# Mutating a minibinder against an iron-sulfur cluster carrier protein

The target was the iron-sulfur cluster carrier protein from Chloroflexota.

Target sequence: MVEHTQRARLDYVNTVFVVGSGKGGVGKSTVSVNLAVALAQRGASVGLLDGDAYGPSIPLMLGVRKRAASQGTGAVLPLAERKEIAPEKKLQPLLRYGVKVMSVGFFIGEEQAVAPMPDVLGLLIRQLLYSVNWGELDYLIIDLPPGTSEPQATLCREVQLDGAVLVTTPQDIARIDTSKALTMFKNGNVPVLGVIQNMDGFMCPHCGERVEIFPQSREARVQLDDLPLLGRIPLDPSAAAYSDKGYPAVVSMPESPVAQALVDAAEQVAASAARLKRVSAADEKEKGDTEEKAQTEDERED

Starting binder: MSEKERMEILEFVLHGTLYEEAKRASGKPPDVEVELRKEGDSWYLYAWVNGKPPERYTLEEAIERSR

Every structure and outcome here came from a computed prediction, not from a measurement at the bench.

## Trial 1: Arg6Asn + Val13Ile

Arg6Asn + Val13Ile was predicted to strengthen binding greatly and became the working design. Both positions lay in the binder's first helix. Arg6 had simply rested against target Met117, whereas the shorter Asn6 hydrogen-bonded to that residue's backbone and also touched target Val120. Ile13, one carbon larger than valine, kept target Leu123 and added Leu124. A backbone hydrogen bond and fuller nonpolar packing were both plausible benefits, but the pair could not be separated.

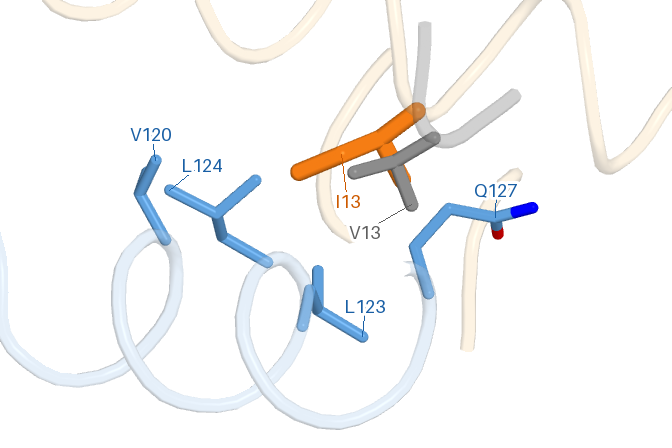
Val13Ile, with the old side chain in gray, the new one in orange, and target Val120, Leu123, Leu124 and Gln127 in blue. In every panel, a dashed line is a polar contact in that particular model; only those that persist from model to model count as bonds in the text.

## Trial 2: Phe12Met + Glu33Met

The calculation disfavored Phe12Met + Glu33Met, and the pair was dropped. From the first helix, Phe12 had reached target Ile85, Leu91, Phe107, Leu124, Gln127, Leu128 and Ser131. Met12 retained only Phe107, suggesting that a thin, flexible chain filled this largely hydrophobic pocket less well than a ring. Binder position 33, on the first strand, made no stable target contact either way.

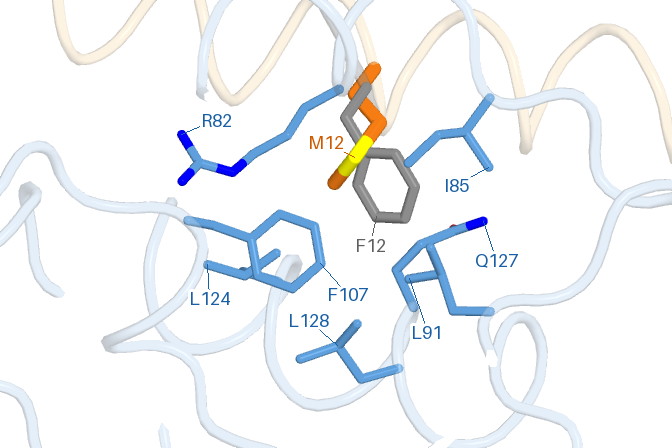
Phe12Met among target Ile85, Leu91, Phe107, Leu124 and Leu128.

## Trial 3: Asn6Arg + Ser66Ala

Asn6Arg + Ser66Ala was expected to hurt badly and was not kept. The restored arginine only grazed target Met117, giving up the backbone hydrogen bond and the contact with target Val120. In the binder's second helix, Ala66 behaved like serine, touching target Leu123 and keeping a backbone hydrogen bond with target Arg126. The contacts therefore pointed toward position 6, although it was not changed alone.

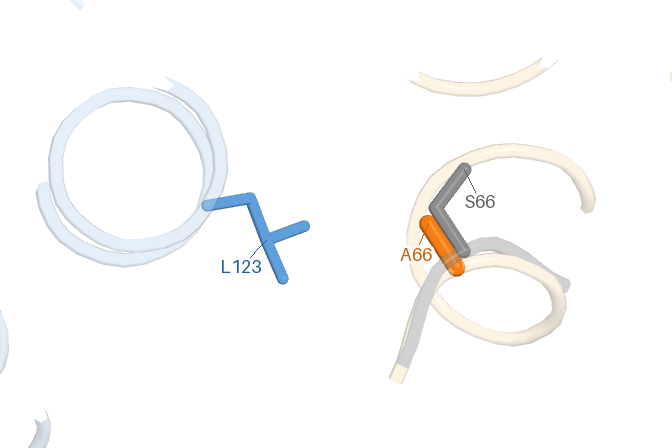
Ser66Ala beside target Leu123.

## Trial 4: Leu10Gln + Glu33Gln

Leu10Gln + Glu33Gln was predicted to weaken binding sharply, so the working design stayed. The variant could not be placed reliably on the target, leaving no new contacts to interpret. Beforehand, binder Leu10 in the first helix had leaned on target Val120, while binder Glu33 had no lasting partner. Putting a polar amide against valine may have been costly, because it would shed water without gaining a hydrogen bond from that side chain.

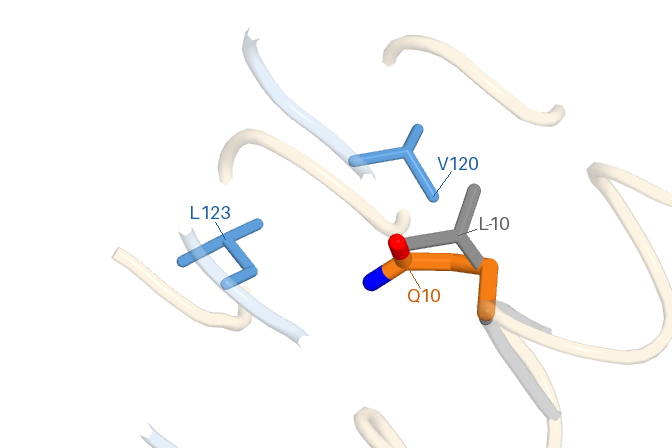
Leu10Gln near target Val120 and Leu123, with the variant superimposed on the earlier design's pose.

## Trial 5: Glu5Asp + Glu8Ile

Glu5Asp + Glu8Ile left predicted binding about the same and was not carried forward. Shortening binder residue 5 removed its hydrogen bond to target Gln112. Further along the first helix, Ile8 kept the contact with target Leu79 and added Ala80. The loss and gain may have offset each other, or neither may have mattered much.

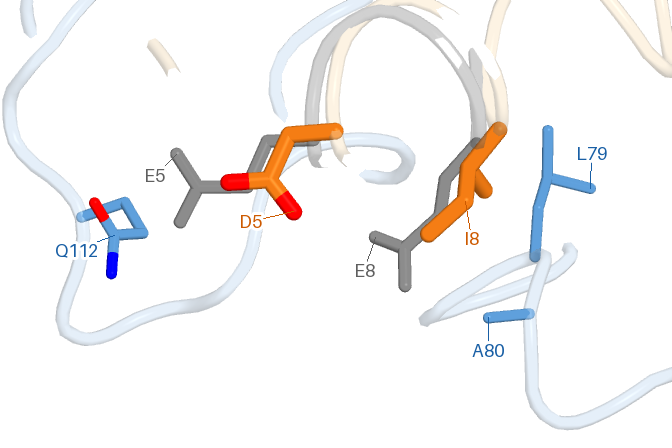
Glu8Ile and Glu5Asp with target Leu79, Ala80 and Gln112.

## Trial 6: Glu5Tyr + Ile9Met

Glu5Tyr + Ile9Met was disfavored by the calculation and set aside. Tyr5 traded the hydrogen bond to target Gln112 for one to the backbone of target Val114, and lay against Gln112 and Pro116. One helical turn away, Met9 kept target Pro116 and Val120 but lost Leu124. Binder Met1 also lost target Ile108, Ala115 and Pro116. The bulky tyrosine may have displaced Met1, or methionine may have fitted less well than the branched isoleucine.

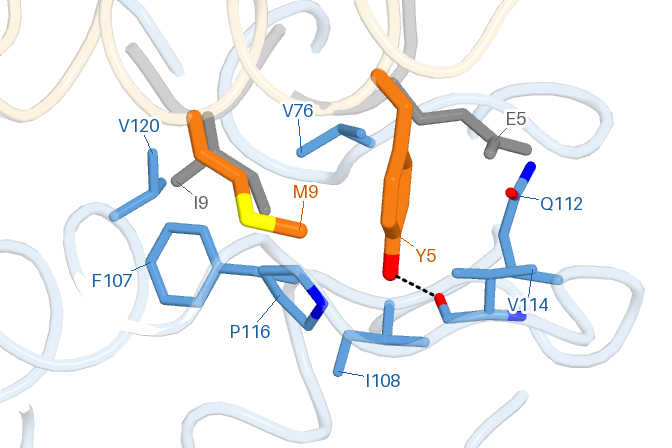
Ile9Met and Glu5Tyr near target Ile108, Gln112, Val114, Pro116 and Val120.

## Trial 7: Ile13Val + His15Ser

The calculation was essentially indifferent to Ile13Val + His15Ser, and the working design stood. Val13 held both target Leu123 and Leu124 this time, so isoleucine's extra carbon appeared unnecessary for reaching them. Ser15, also in the first helix, lost histidine's hydrogen bond to the backbone of target Ile85. Elsewhere, binder Arg67 gained a salt bridge with target Glu150 but approached the similarly charged target Arg157.

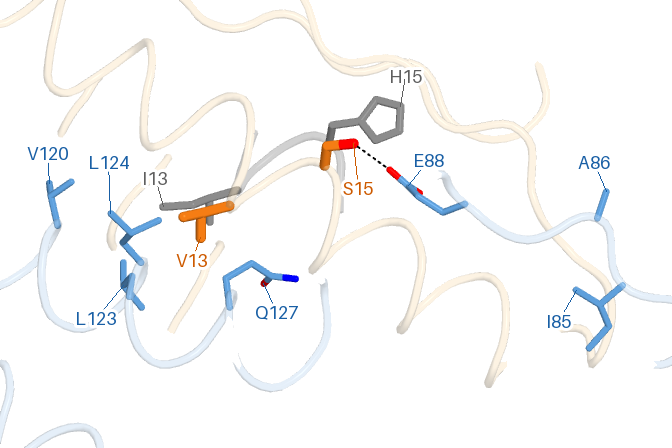
Ile13Val and His15Ser with target Ile85, Glu88, Leu123 and Leu124.

## Trial 8: Met1Trp + Ile13Asn

Met1Trp + Ile13Asn was strongly disfavored by the calculation and discarded. No trustworthy binding arrangement emerged, so only the old contacts offered clues. The binder's N-terminal Met1 had nestled among target Ile108, Val114, Ala115 and Pro116, and Ile13 had covered target Leu123 and Leu124. Tryptophan may have been too large for the first site, asparagine too polar for the second, or both.

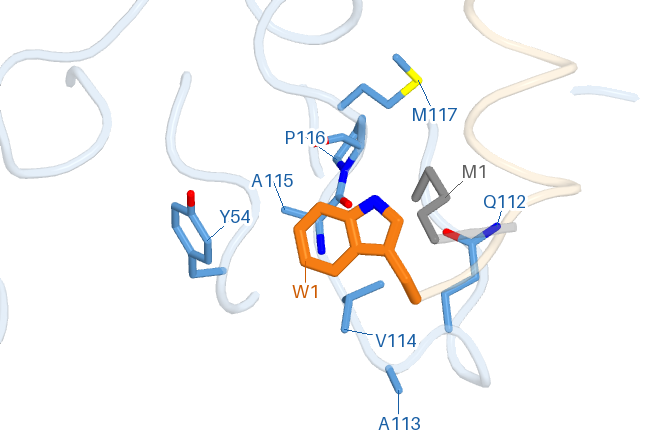
Met1Trp near target Val114, Ala115, Pro116 and Met117, with the variant overlaid on the earlier design's pose.

## Trial 9: Glu5Ser + Glu20Gln

Glu5Ser + Glu20Gln was expected neither to help nor to hurt, and was not adopted. Ser5 preserved the hydrogen bond to target Gln112, which evidently needed no negative charge. Later in the first helix, Glu20 had contacted target Pro87, whereas Gln20 only brushed it.

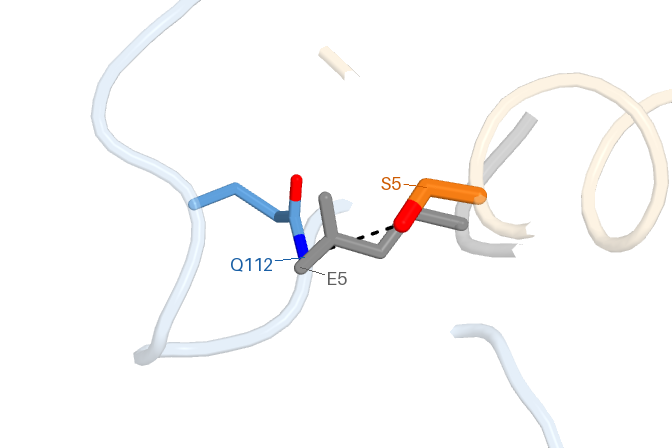
Glu5Ser beside target Gln112.

## Trial 10: Glu33Arg + Ile63Leu

With Glu33Arg + Ile63Leu, predicted binding hardly moved, and neither mutation was kept. Binder residue 33 still had no persistent target contact after its charge was reversed. In the second helix, Leu63 met target Asp119 and Val120 just as isoleucine had, suggesting that either branching pattern fitted.

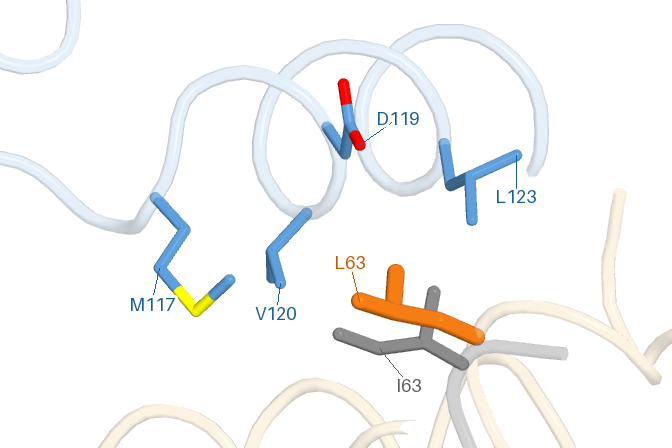
Ile63Leu with target Met117, Asp119, Val120 and Leu123.

## Trial 11: Glu11Lys + Ser66Leu

Glu11Lys + Ser66Leu was expected to help, and both mutations entered the working design. Residue 11, in the binder's first helix, had no stable target partner before or after. Leu66 kept serine's contact with target Leu123 and the backbone hydrogen bond with target Arg126. Elsewhere, binder Ile13 and His15 gained target Gln127 and Pro87 respectively, while binder Glu8 and Phe12 lost target Leu79 and Ser131. These contacts did not clearly explain the gain. Leucine may have suited its nonpolar neighbor, or the charge reversal may have acted at a distance.

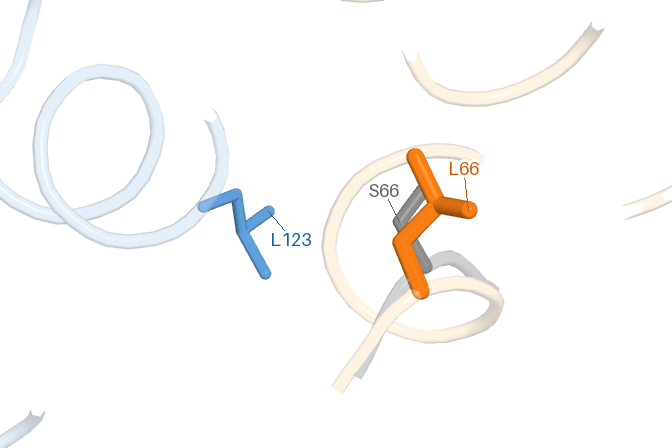
Ser66Leu next to target Leu123.

## Trial 12: His15Thr + Leu66Ala

His15Thr + Leu66Ala came out roughly neutral in the calculation, leaving the working design unchanged. Thr15 kept target Pro87 and added Ile85, while Ala66 preserved the interactions with target Leu123 and Arg126. Unless threonine masked a loss, a large side chain at binder position 66 was not essential, which was a reason for caution in crediting leucine for the previous result.

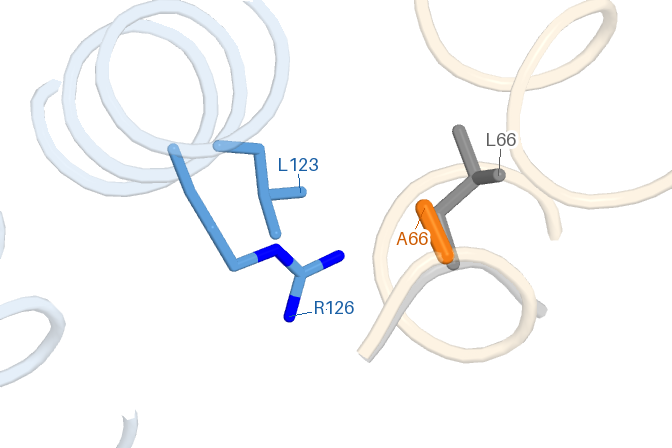
Leu66Ala with target Leu123 and Arg126.

## Trial 13: Phe12Glu + Ile13Leu

Phe12Glu + Ile13Leu was predicted to weaken binding severely and was rejected. Glu12 lost the ring's contacts with target Leu91, Phe107, Leu124, Gln127 and Leu128, touching only Leu79 instead. Leu13 retained target Leu123, Leu124 and Gln127. The vacated pocket seemed the likelier cause, since burying a carboxylate among hydrophobic side chains is expensive, although the mutations were not tested separately.

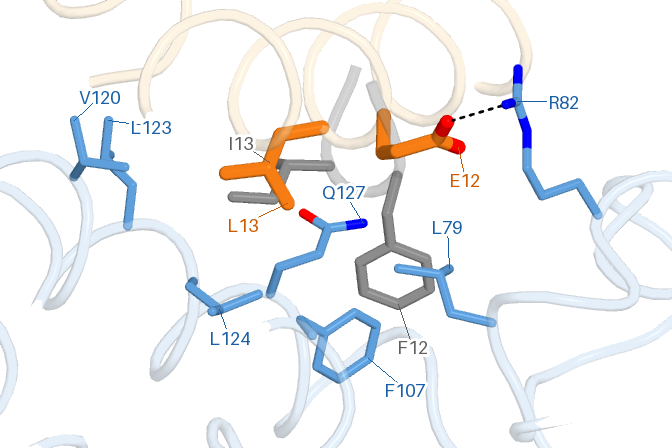
Phe12Glu and Ile13Leu among target Leu79, Phe107, Leu123, Leu124 and Gln127.

## Trial 14: Gly16Ile + Leu66Met

The calculation favored Gly16Ile + Leu66Met, and the pair was carried forward. Gly16 in the first helix had only skimmed target Gln127, whereas Ile16 lay against both target Pro87 and Gln127. Met66 maintained the interactions with target Leu123 and Arg126. Binder Phe12 also picked up target Ile85, and binder Ile63 reached target Leu123. Replacing glycine may have filled a gap and steadied the helix, but a contribution from methionine could not be excluded.

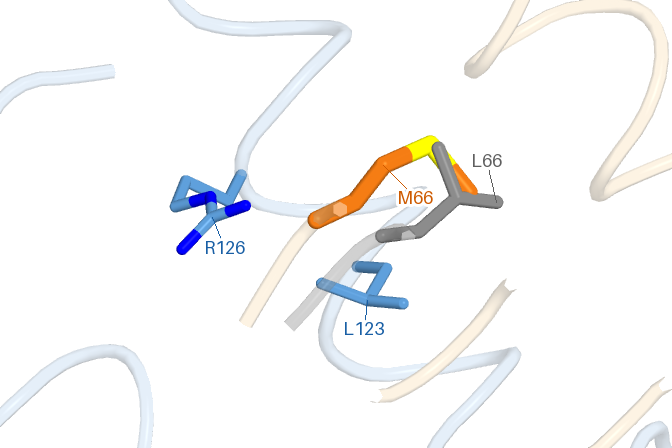
Leu66Met beside target Leu123 and Arg126.

## The resulting design

The best design came from trial 14 and differed from the start by Arg6Asn + Glu11Lys + Val13Ile + Gly16Ile + Ser66Met. The calculation favored it over the starting binder by a wide margin, and its interface was predicted with confidence.

Final sequence: MSEKENMEILKFILHITLYEEAKRASGKPPDVEVELRKEGDSWYLYAWVNGKPPERYTLEEAIERMR

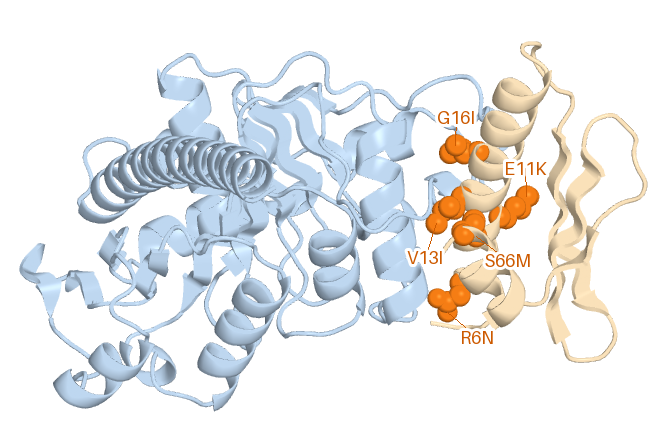
The whole final complex, with the target in pale blue, the binder in pale orange, and side chains that differ from the start as orange spheres.

## What this target wants from a binder

The predictions favored a hydrophobic face on the binder's first helix. Its apparent anchor was the aromatic Phe12, seated among target Ile85, Leu91, Phe107 and Leu124. Branched aliphatic side chains at binder positions 9, 10 and 13 covered target Val120, Leu123 and Leu124, with valine apparently tolerated at 13. Favored designs also had the short, polar Asn6 bonded to the backbone of target Met117, and the best placed Ile16 between target Pro87 and Gln127.

Around that core, binder Met1 lay along the target loop containing Val114 to Pro116. The second helix supplied Leu59 against target Met117 and isoleucine or leucine at 63 against target Val120. Binder position 66 kept its backbone hydrogen bond with target Arg126 with every side chain tried, and binder Arg67 finished with salt bridges to target Asp119 and Glu150. Binder positions 8 and 15 appeared more forgiving, as did 5 with aspartate or serine.

The predictions disfavored variants that removed the ring at binder position 12, put polar amides at 10 or 13, restored arginine at 6, or carried tryptophan at 1 or Glu5Tyr + Ile9Met. Because every trial changed two residues, these preferences for individual positions remained inferences.